# Designing a minibinder against bacterial arsenate reductase

The target is a bacterial arsenate reductase (glutaredoxin): MDKLTVYQKPTCSKCRETLAILRAAKTPFVTVDYFGAPLTVATLRRLVKKLGVSPREILRTGEEIYKQLQLDTKELSDDELIRLMVVYPDLIQRPIIEKGDRAVMGRPPENVKALL

The starting binder is: SRAELNYRLFIRALRRRPEALYAAYREGLRRGGDPREVYREFIRELREHAAEIFEVYLINLEKDEEQRRQ

Backbone model:
């Protein structure tokens, strides 16, 4: 059975809503608080690949760090963006839910149902 | 200045992660790990953390310079 992993920031409402859906469905899961314990470059690269998007598509563009780094105008490779996001995790859109070969962004939280 | 901001962001990132790594080190000791092995792993992780953050600092410096030339 593929384990379902929720990459989250605990204070995030969409993260809490996603977990509520999983609990209501009685789906076993583990959580990763990537703000407390850093993600690796390898992990984030894997998640982006499973999501099927470029790293730019999961940037939180409203964050102060996004503005401070001027990420709207800089030409950054996917690898450079992933490295920035690992170092500045507020940049990472959350929650990301991984199961087997698949991942979804829990925005809206109901997207997690695709993995049930 | 951009250079000063980049440096302050680098320092902020450097300082943020050691707290999490130190908590993991303390947990390793609390669980009865060999203190020398737990310490070596902590130091290795600190070094890897600093290297990762420095790489990002260099990326930021390079990208800011590219923008200035445009």
């Amino acid at each position: 059975m593929d384990k379902l992993t929720v990459y989250q920031k605990p204070t995030c409402s969409k993260c809490r809503e996603t977990l509520a859906i999983l609990r209501a469905a009685k789906t076993p899961f583990v959580t990763v608080d990537y703000f407390g314990a850093p993600l690796t470059v390898a992990t984030l690269r894997r998640l982006v690949k499973k999501l099927g998007v470029s790293p730019r598509e999961i940037l939180r563009t409203g964050e102060e760090i996004y503005k401070q780094l001027q990420l709207d105008t800089k030409e950054l490779s996917d690898d450079e963006l992933i490295r920035l996001m690992v170092v500045y995790p507020d940049l990472i859109q959350r929650p990301i839910i991984e199961k087997g070969d698949r991942a979804v962004m829990g925005r809206p939280p109901e997207n997690v149902k695709a993995l049930l | 200045s951009r250079a000063e901001l980049n440096y302050r962001l680098f320092i902020r990132a450097l300082r943020r992660r050691p707290e999490a790594l130190y908590a993991a080190y303390r947990e390793g000791l609390r669980r009865g790990g060999d203190p020398r092995e737990v310490y070596r792993e902590f130091i290795r992780e600190l070094r890897e953390h600093a290297a990762e953050i420095f790489e990002v600092y260099l990326i930021n410096l390079e990208k800011d310079e590219e923008q200035r030339r445009q």

All structures here are modelled, and every effect on binding is a computed judgment of the interface, not a measurement.

## The middle of helix 2 and its neighbors

The first mutant is I53M/N60V. Binder Ile53 rests on target Val87, while Asn60 grazes target Leu69, Lys74, Leu84 and Tyr88. The calculation disfavors the pair. Met53 still meets Val87 and Val60 settles against Leu69, but binder Arg17 loses its hydrogen bond to the target's Val86 backbone. Either mutation could be responsible, and the starting sequence remains the working design.

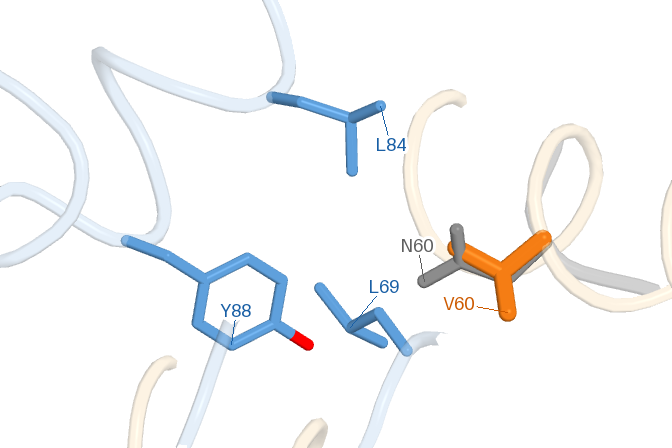
N60V beside target Leu69, Leu84 and Tyr88, with the old side chain gray, the new one orange and target residues blue. Only one of the repeated predictions is pictured each time, with dashes for its possible hydrogen bonds; a bond that most other predictions lack is treated as absent in the text.

R12V/E52S changes two peripheral residues: Arg12 brushes target Ile65 and Gln68, and Glu52 brushes target Val86 and Val87. It comes out behind in the prediction. Val12 has no lasting contact and Ser52 only skims Val87. Such faint contacts explain little, though both replacements are generally poorer helix formers.

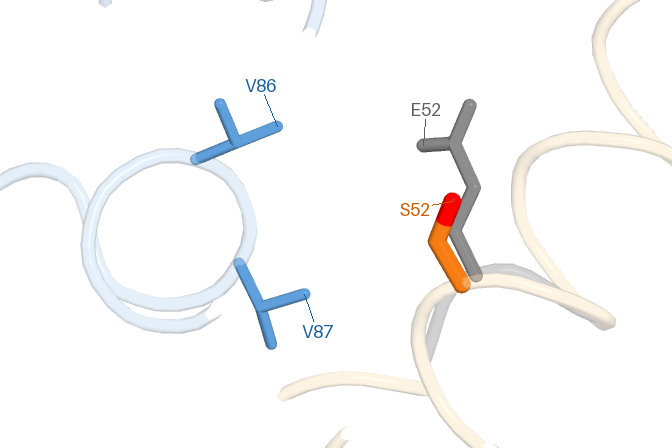
E52S with target Val86 and Val87.

In L5F/R17I, Leu5 starts against target Gln68, while Arg17 lies on target Pro38 and hydrogen-bonds to the Val86 backbone. The prediction is essentially unchanged, so the working design stays. Phe5 keeps the Gln68 contact and Ile17 lets go of the target. A new salt bridge from binder Glu52 to target Arg83 may compensate.

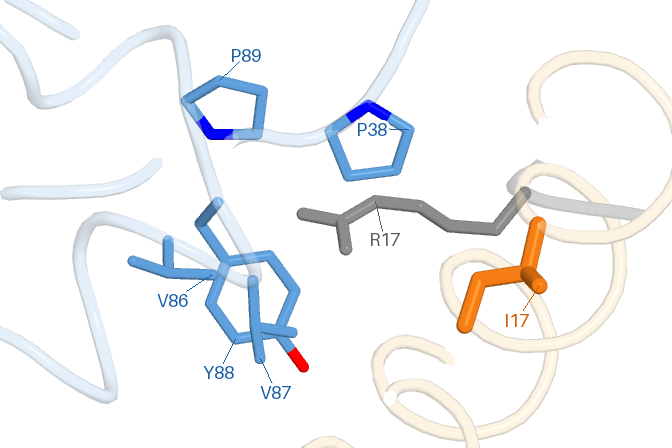
R17I with target Pro38, Val86, Val87, Tyr88 and Pro89.

Y7F/N60E pairs Tyr7, which has no stable target contact, with the lightly touching Asn60. It is predicted to destabilize the complex severely, and no reliable binding arrangement emerges. A carboxylate may be costly beside target Leu69 and Leu84, although an effect of Phe7 cannot be excluded.

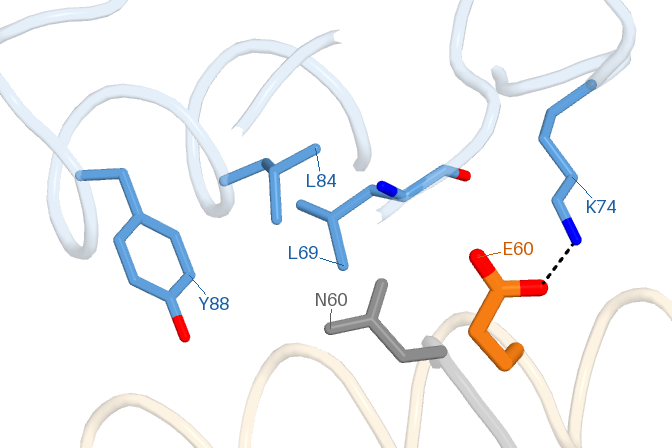
N60E with target Leu69, Lys74, Leu84 and Tyr88.

R12K/R17E revisits the two arginines, one near target Ile65 and Gln68, the other on Pro38 and Val86. The calculation is about neutral, and neither mutation is kept. Both new side chains lack persistent contacts, while binder Ala20 gains a backbone hydrogen bond with target Gly36 and touches Ala37. Arg17 thus appears replaceable despite its hydrogen bond.

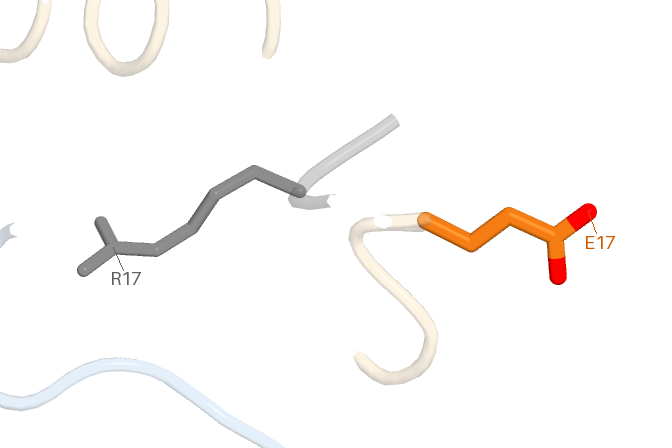
R17E, with the old binder overlaid on the new pose and no target residue near enough to draw.

V56F/N60I alters Val56, nestled against target Arg83, Leu84 and Val87, and Asn60, one turn along. This mutant is strongly disfavored, and the model cannot place it with confidence. Two bulkier side chains on the same helix face plausibly crowd the target.

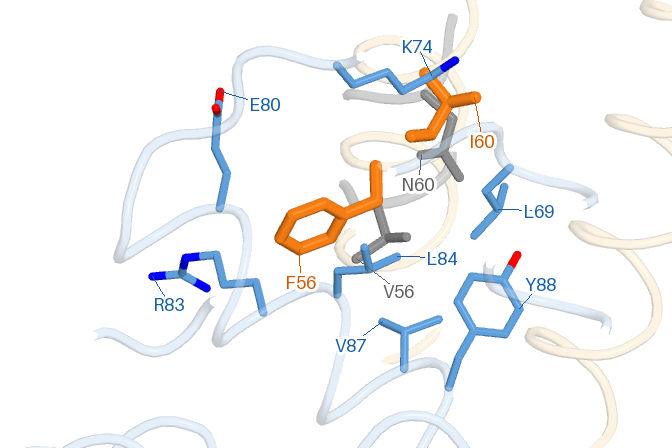
V56F/N60I among target Leu69, Lys74, Glu80, Arg83, Leu84, Val87 and Tyr88.

## Contacts around target Gln68, Arg83 and Val87

In R2K/E55S, Arg2 initially hydrogen-bonds to the target's Gln68 backbone and leans on Gln70, near the like-charged Lys74. Glu55 forms a salt bridge with target Arg83. The mutant comes out behind. Lys2 hydrogen-bonds to Gln70 instead, Ser55 hardly reaches Arg83, and binder Arg17 loses its backbone bond. The missing charge pair is a likely contributor.

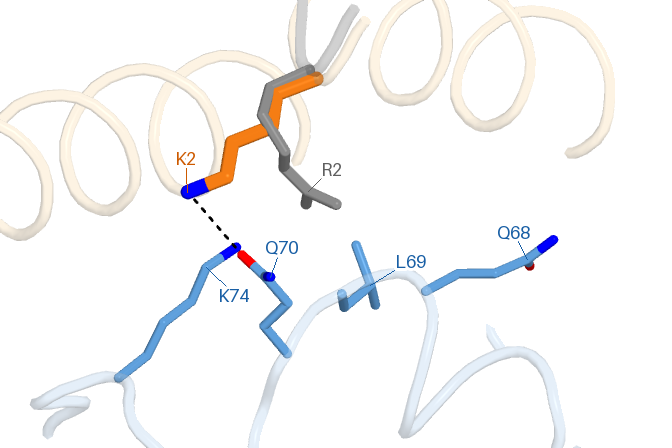
R2K with target Gln68, Leu69, Gln70 and Lys74.

I53F/E55Q changes the residues facing target Val87 and Arg83, respectively. A large destabilization is predicted. Phe53 stays on Val87, but neutral Gln55 disengages. New contacts elsewhere, including a hydrogen bond from binder Asn60 to target Lys74, do not make up the difference. The lost salt bridge, the bulky ring or both may be responsible.

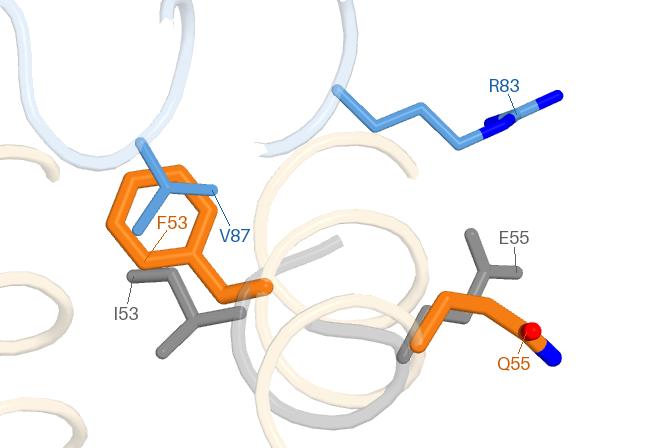
I53F/E55Q with target Arg83 and Val87.

## The rim of the interface

A24R/L58A replaces two residues with no regular target contact. It is favored by the calculation and becomes the working design. Arg24 reaches target Ala37, Ala58 stays clear of the target, and binder Glu52 pairs with target Arg83. The longer side chain may usefully extend the interface, but its effect cannot be separated from that of L58A.

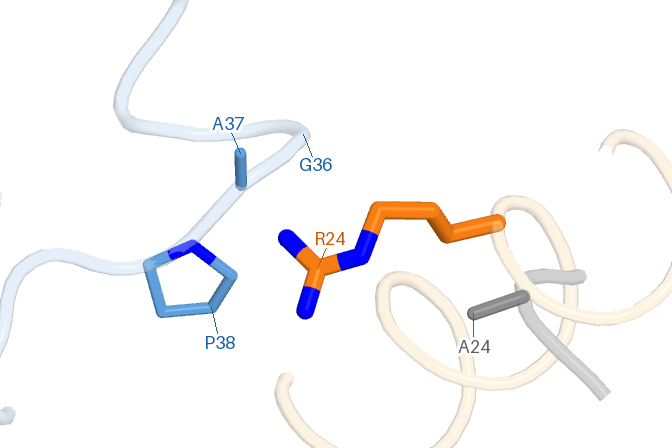
A24R beside target Gly36, Ala37 and Pro38.

## Helix 2 along target Leu69 to Glu80

N60A/K63F combines Asn60, with its glancing contacts, and Lys63. The lysine lies along target Lys74 and Leu76, hydrogen-bonds to the Glu75 backbone and forms a salt bridge with Glu80. The mutant falls far behind in the prediction, with no dependable pose. Phenylalanine can supply neither polar interaction, which may explain much of the loss.

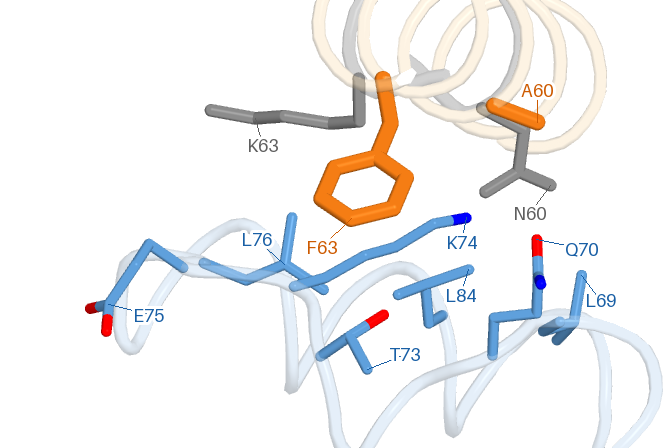
N60A/K63F with target Leu69, Gln70, Thr73, Lys74, Glu75, Leu76 and Leu84.

I59L/N60H changes Ile59, which rests against target Glu80, together with the adjacent Asn60. The calculation disfavors it heavily. Leu59 retains Glu80, and His60 presses on target Leu69, Lys74 and Leu84. Closer contact is not necessarily a better fit, and the ring may be awkward in this space.

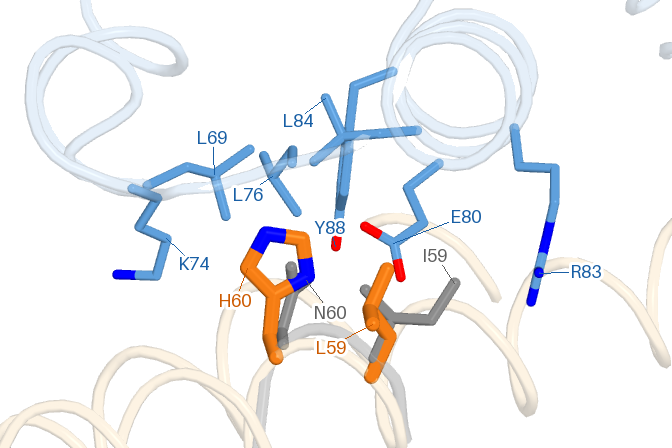
I59L/N60H with target Leu69, Lys74, Leu76, Glu80, Arg83, Leu84 and Tyr88.

R2K/N60K puts lysines in place of Arg2, on target Gln68 and Gln70, and Asn60, near target Leu69. It is predicted to destabilize the complex. Lys2 bonds to Gln70, and Lys60 contacts Leu69 and bonds to its backbone. However, binder Lys63 slips off target Lys74, and binder Gln67 loses its bond to target Thr73. Smaller, larger, nonpolar and charged replacements of Asn60 have all fared poorly, suggesting that its compact, neutral amide suits the site, though each had a partner mutation.

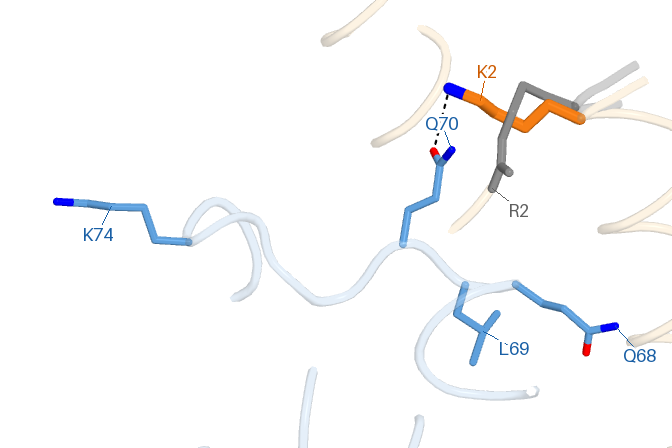
R2K beside target Gln68, Leu69, Gln70 and Lys74.

## Helix 1 and the target's Pro38 to Tyr88 surface

P18A/E52T replaces Pro18, which makes no sustained target contact, and Glu52, which now touches target Val41, Arg83 and Val87 and forms a salt bridge with Arg83. The mutant comes out ahead, and both mutations join the working design. Ala18 remains off the target, and Thr52 keeps only its packing against Arg83. These contacts do not explain the gain. Removing a proline may steady helix 1, but that mutation is never tested alone.

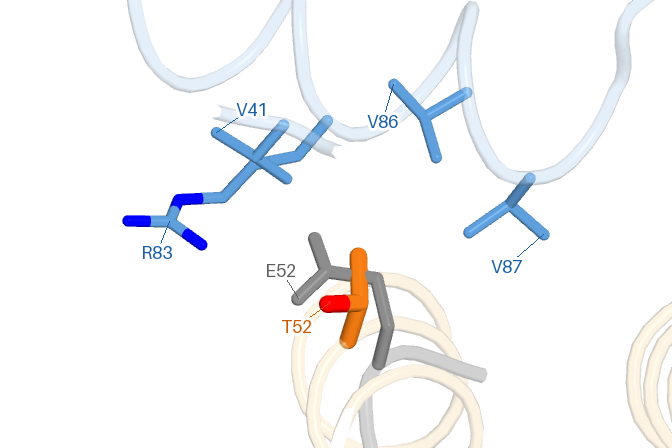
E52T with target Val41, Arg83, Val86 and Val87.

L9F/K63H alters two well-connected residues. Leu9 sits among target Ile65, Gln68, Leu69 and Tyr88, with a backbone hydrogen bond to Tyr88, while Lys63 engages target Lys74, Glu75, Leu76 and Glu80. The pair is sharply disfavored, and its placement becomes uncertain. Phenylalanine may fit the leucine's site badly, and histidine lacks lysine's reach and dependable charge.

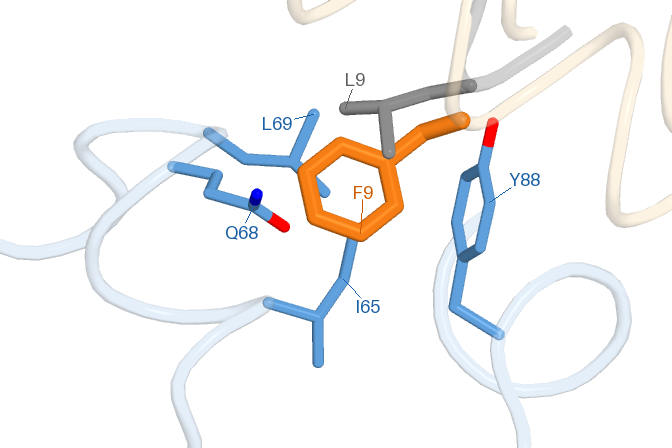
L9F overlaid on the earlier design's pose, with target Ile65, Gln68, Leu69 and Tyr88.

R2K/A13L changes Arg2, on target Gln68 and Gln70, and Ala13, which lies against target Tyr88. It is predicted to destabilize the complex greatly. Lys2 again bonds to Gln70, and Leu13 touches both Val87 and Tyr88. Meanwhile binder Leu9 loses its packing on Gln68 and Tyr88 and its hydrogen bond. The larger residue at 13 probably wedges the helix away, although R2K may contribute.

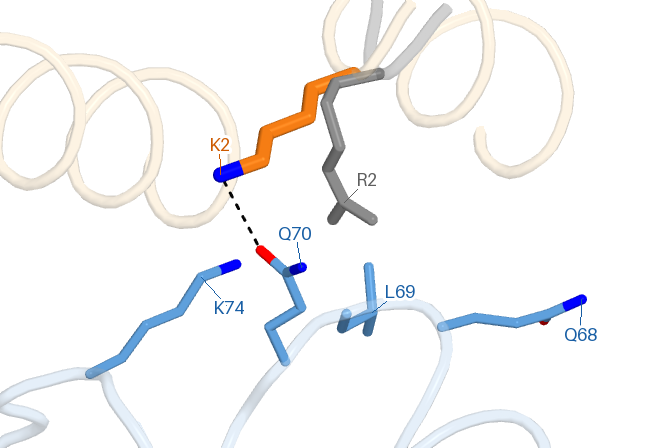
R2K near target Gln68, Leu69, Gln70 and Lys74.

L9A/F10K replaces Leu9, in its cluster of target Ile65, Gln68, Leu69 and Tyr88, and Phe10, which just reaches Tyr88. It comes out far behind, without a trustworthy docked structure. Alanine would leave the leucine's space unfilled, and Lys10 adds charge near a largely nonpolar patch. With L9F, this suggests that size and shape matter at position 9.

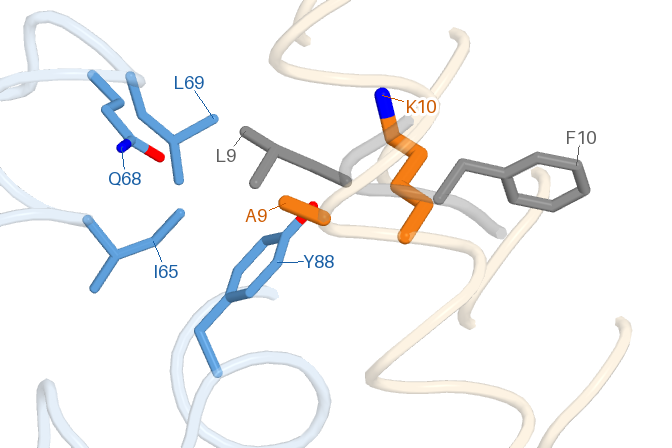
L9A/F10K with target Ile65, Gln68, Leu69 and Tyr88.

A20L/I53L alters Ala20, now against target Pro38, and Ile53, on target Val87. The calculation disfavors it. Leu53 keeps Val87, but Leu20 only skims target Phe35, Gly36 and Pro38, and binder Leu21 and His49 both lose Pro38. Extra bulk at 20 may push this loop away.

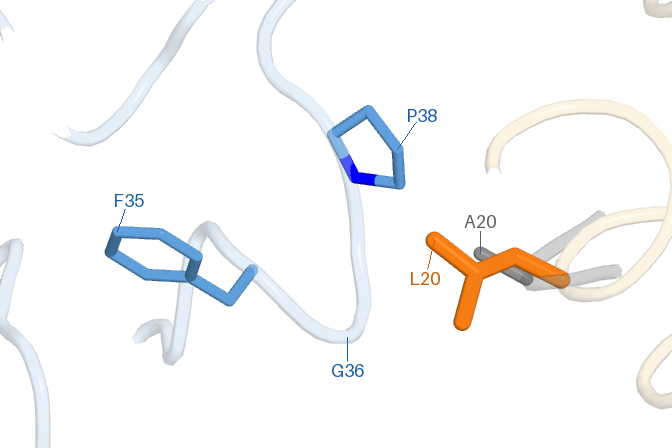
A20L with target Phe35, Gly36 and Pro38.

## What this target wants

The best design carries P18A/A24R/E52T/L58A and comes out far ahead of the start, with a confidently predicted interface: SRAELNYRLFIRALRRRAEALYARYREGLRRGGDPREVYREFIRELREHAATIFEVYAINLEKDEEQRRQ

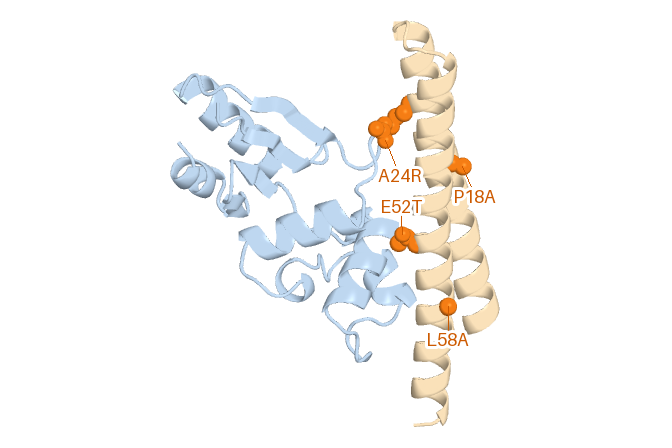
The final complex, with the target pale blue, the binder pale orange and side chains that differ from the start as orange spheres.

Because mutations came in pairs, individual preferences are inferences. On helix 1, the predictions favor Leu9 in the hydrophobic site around target Ile65, Leu69 and Tyr88, small residues at 13 and 20 against target Tyr88 and Pro38, and arginine over lysine at 2. Positions 5 and 17 appear more tolerant.

On helix 2, they favor branched aliphatic Ile53 and Val56 over target Val87 and Leu84, Ile59 against target Glu80, and a compact, neutral Asn60. Opposite charges flank this core: binder Glu55 meets target Arg83, Lys63 meets Glu80, and Asp64 meets Lys74.

The calculations argue against adding bulk to these close contacts, shrinking Leu9, or removing the charges at 55 and 63. The predicted gains come instead from the margins, with Arg24 reaching target Ala37, Thr52 beside target Arg83, and alanines at 18 and 58, away from the target.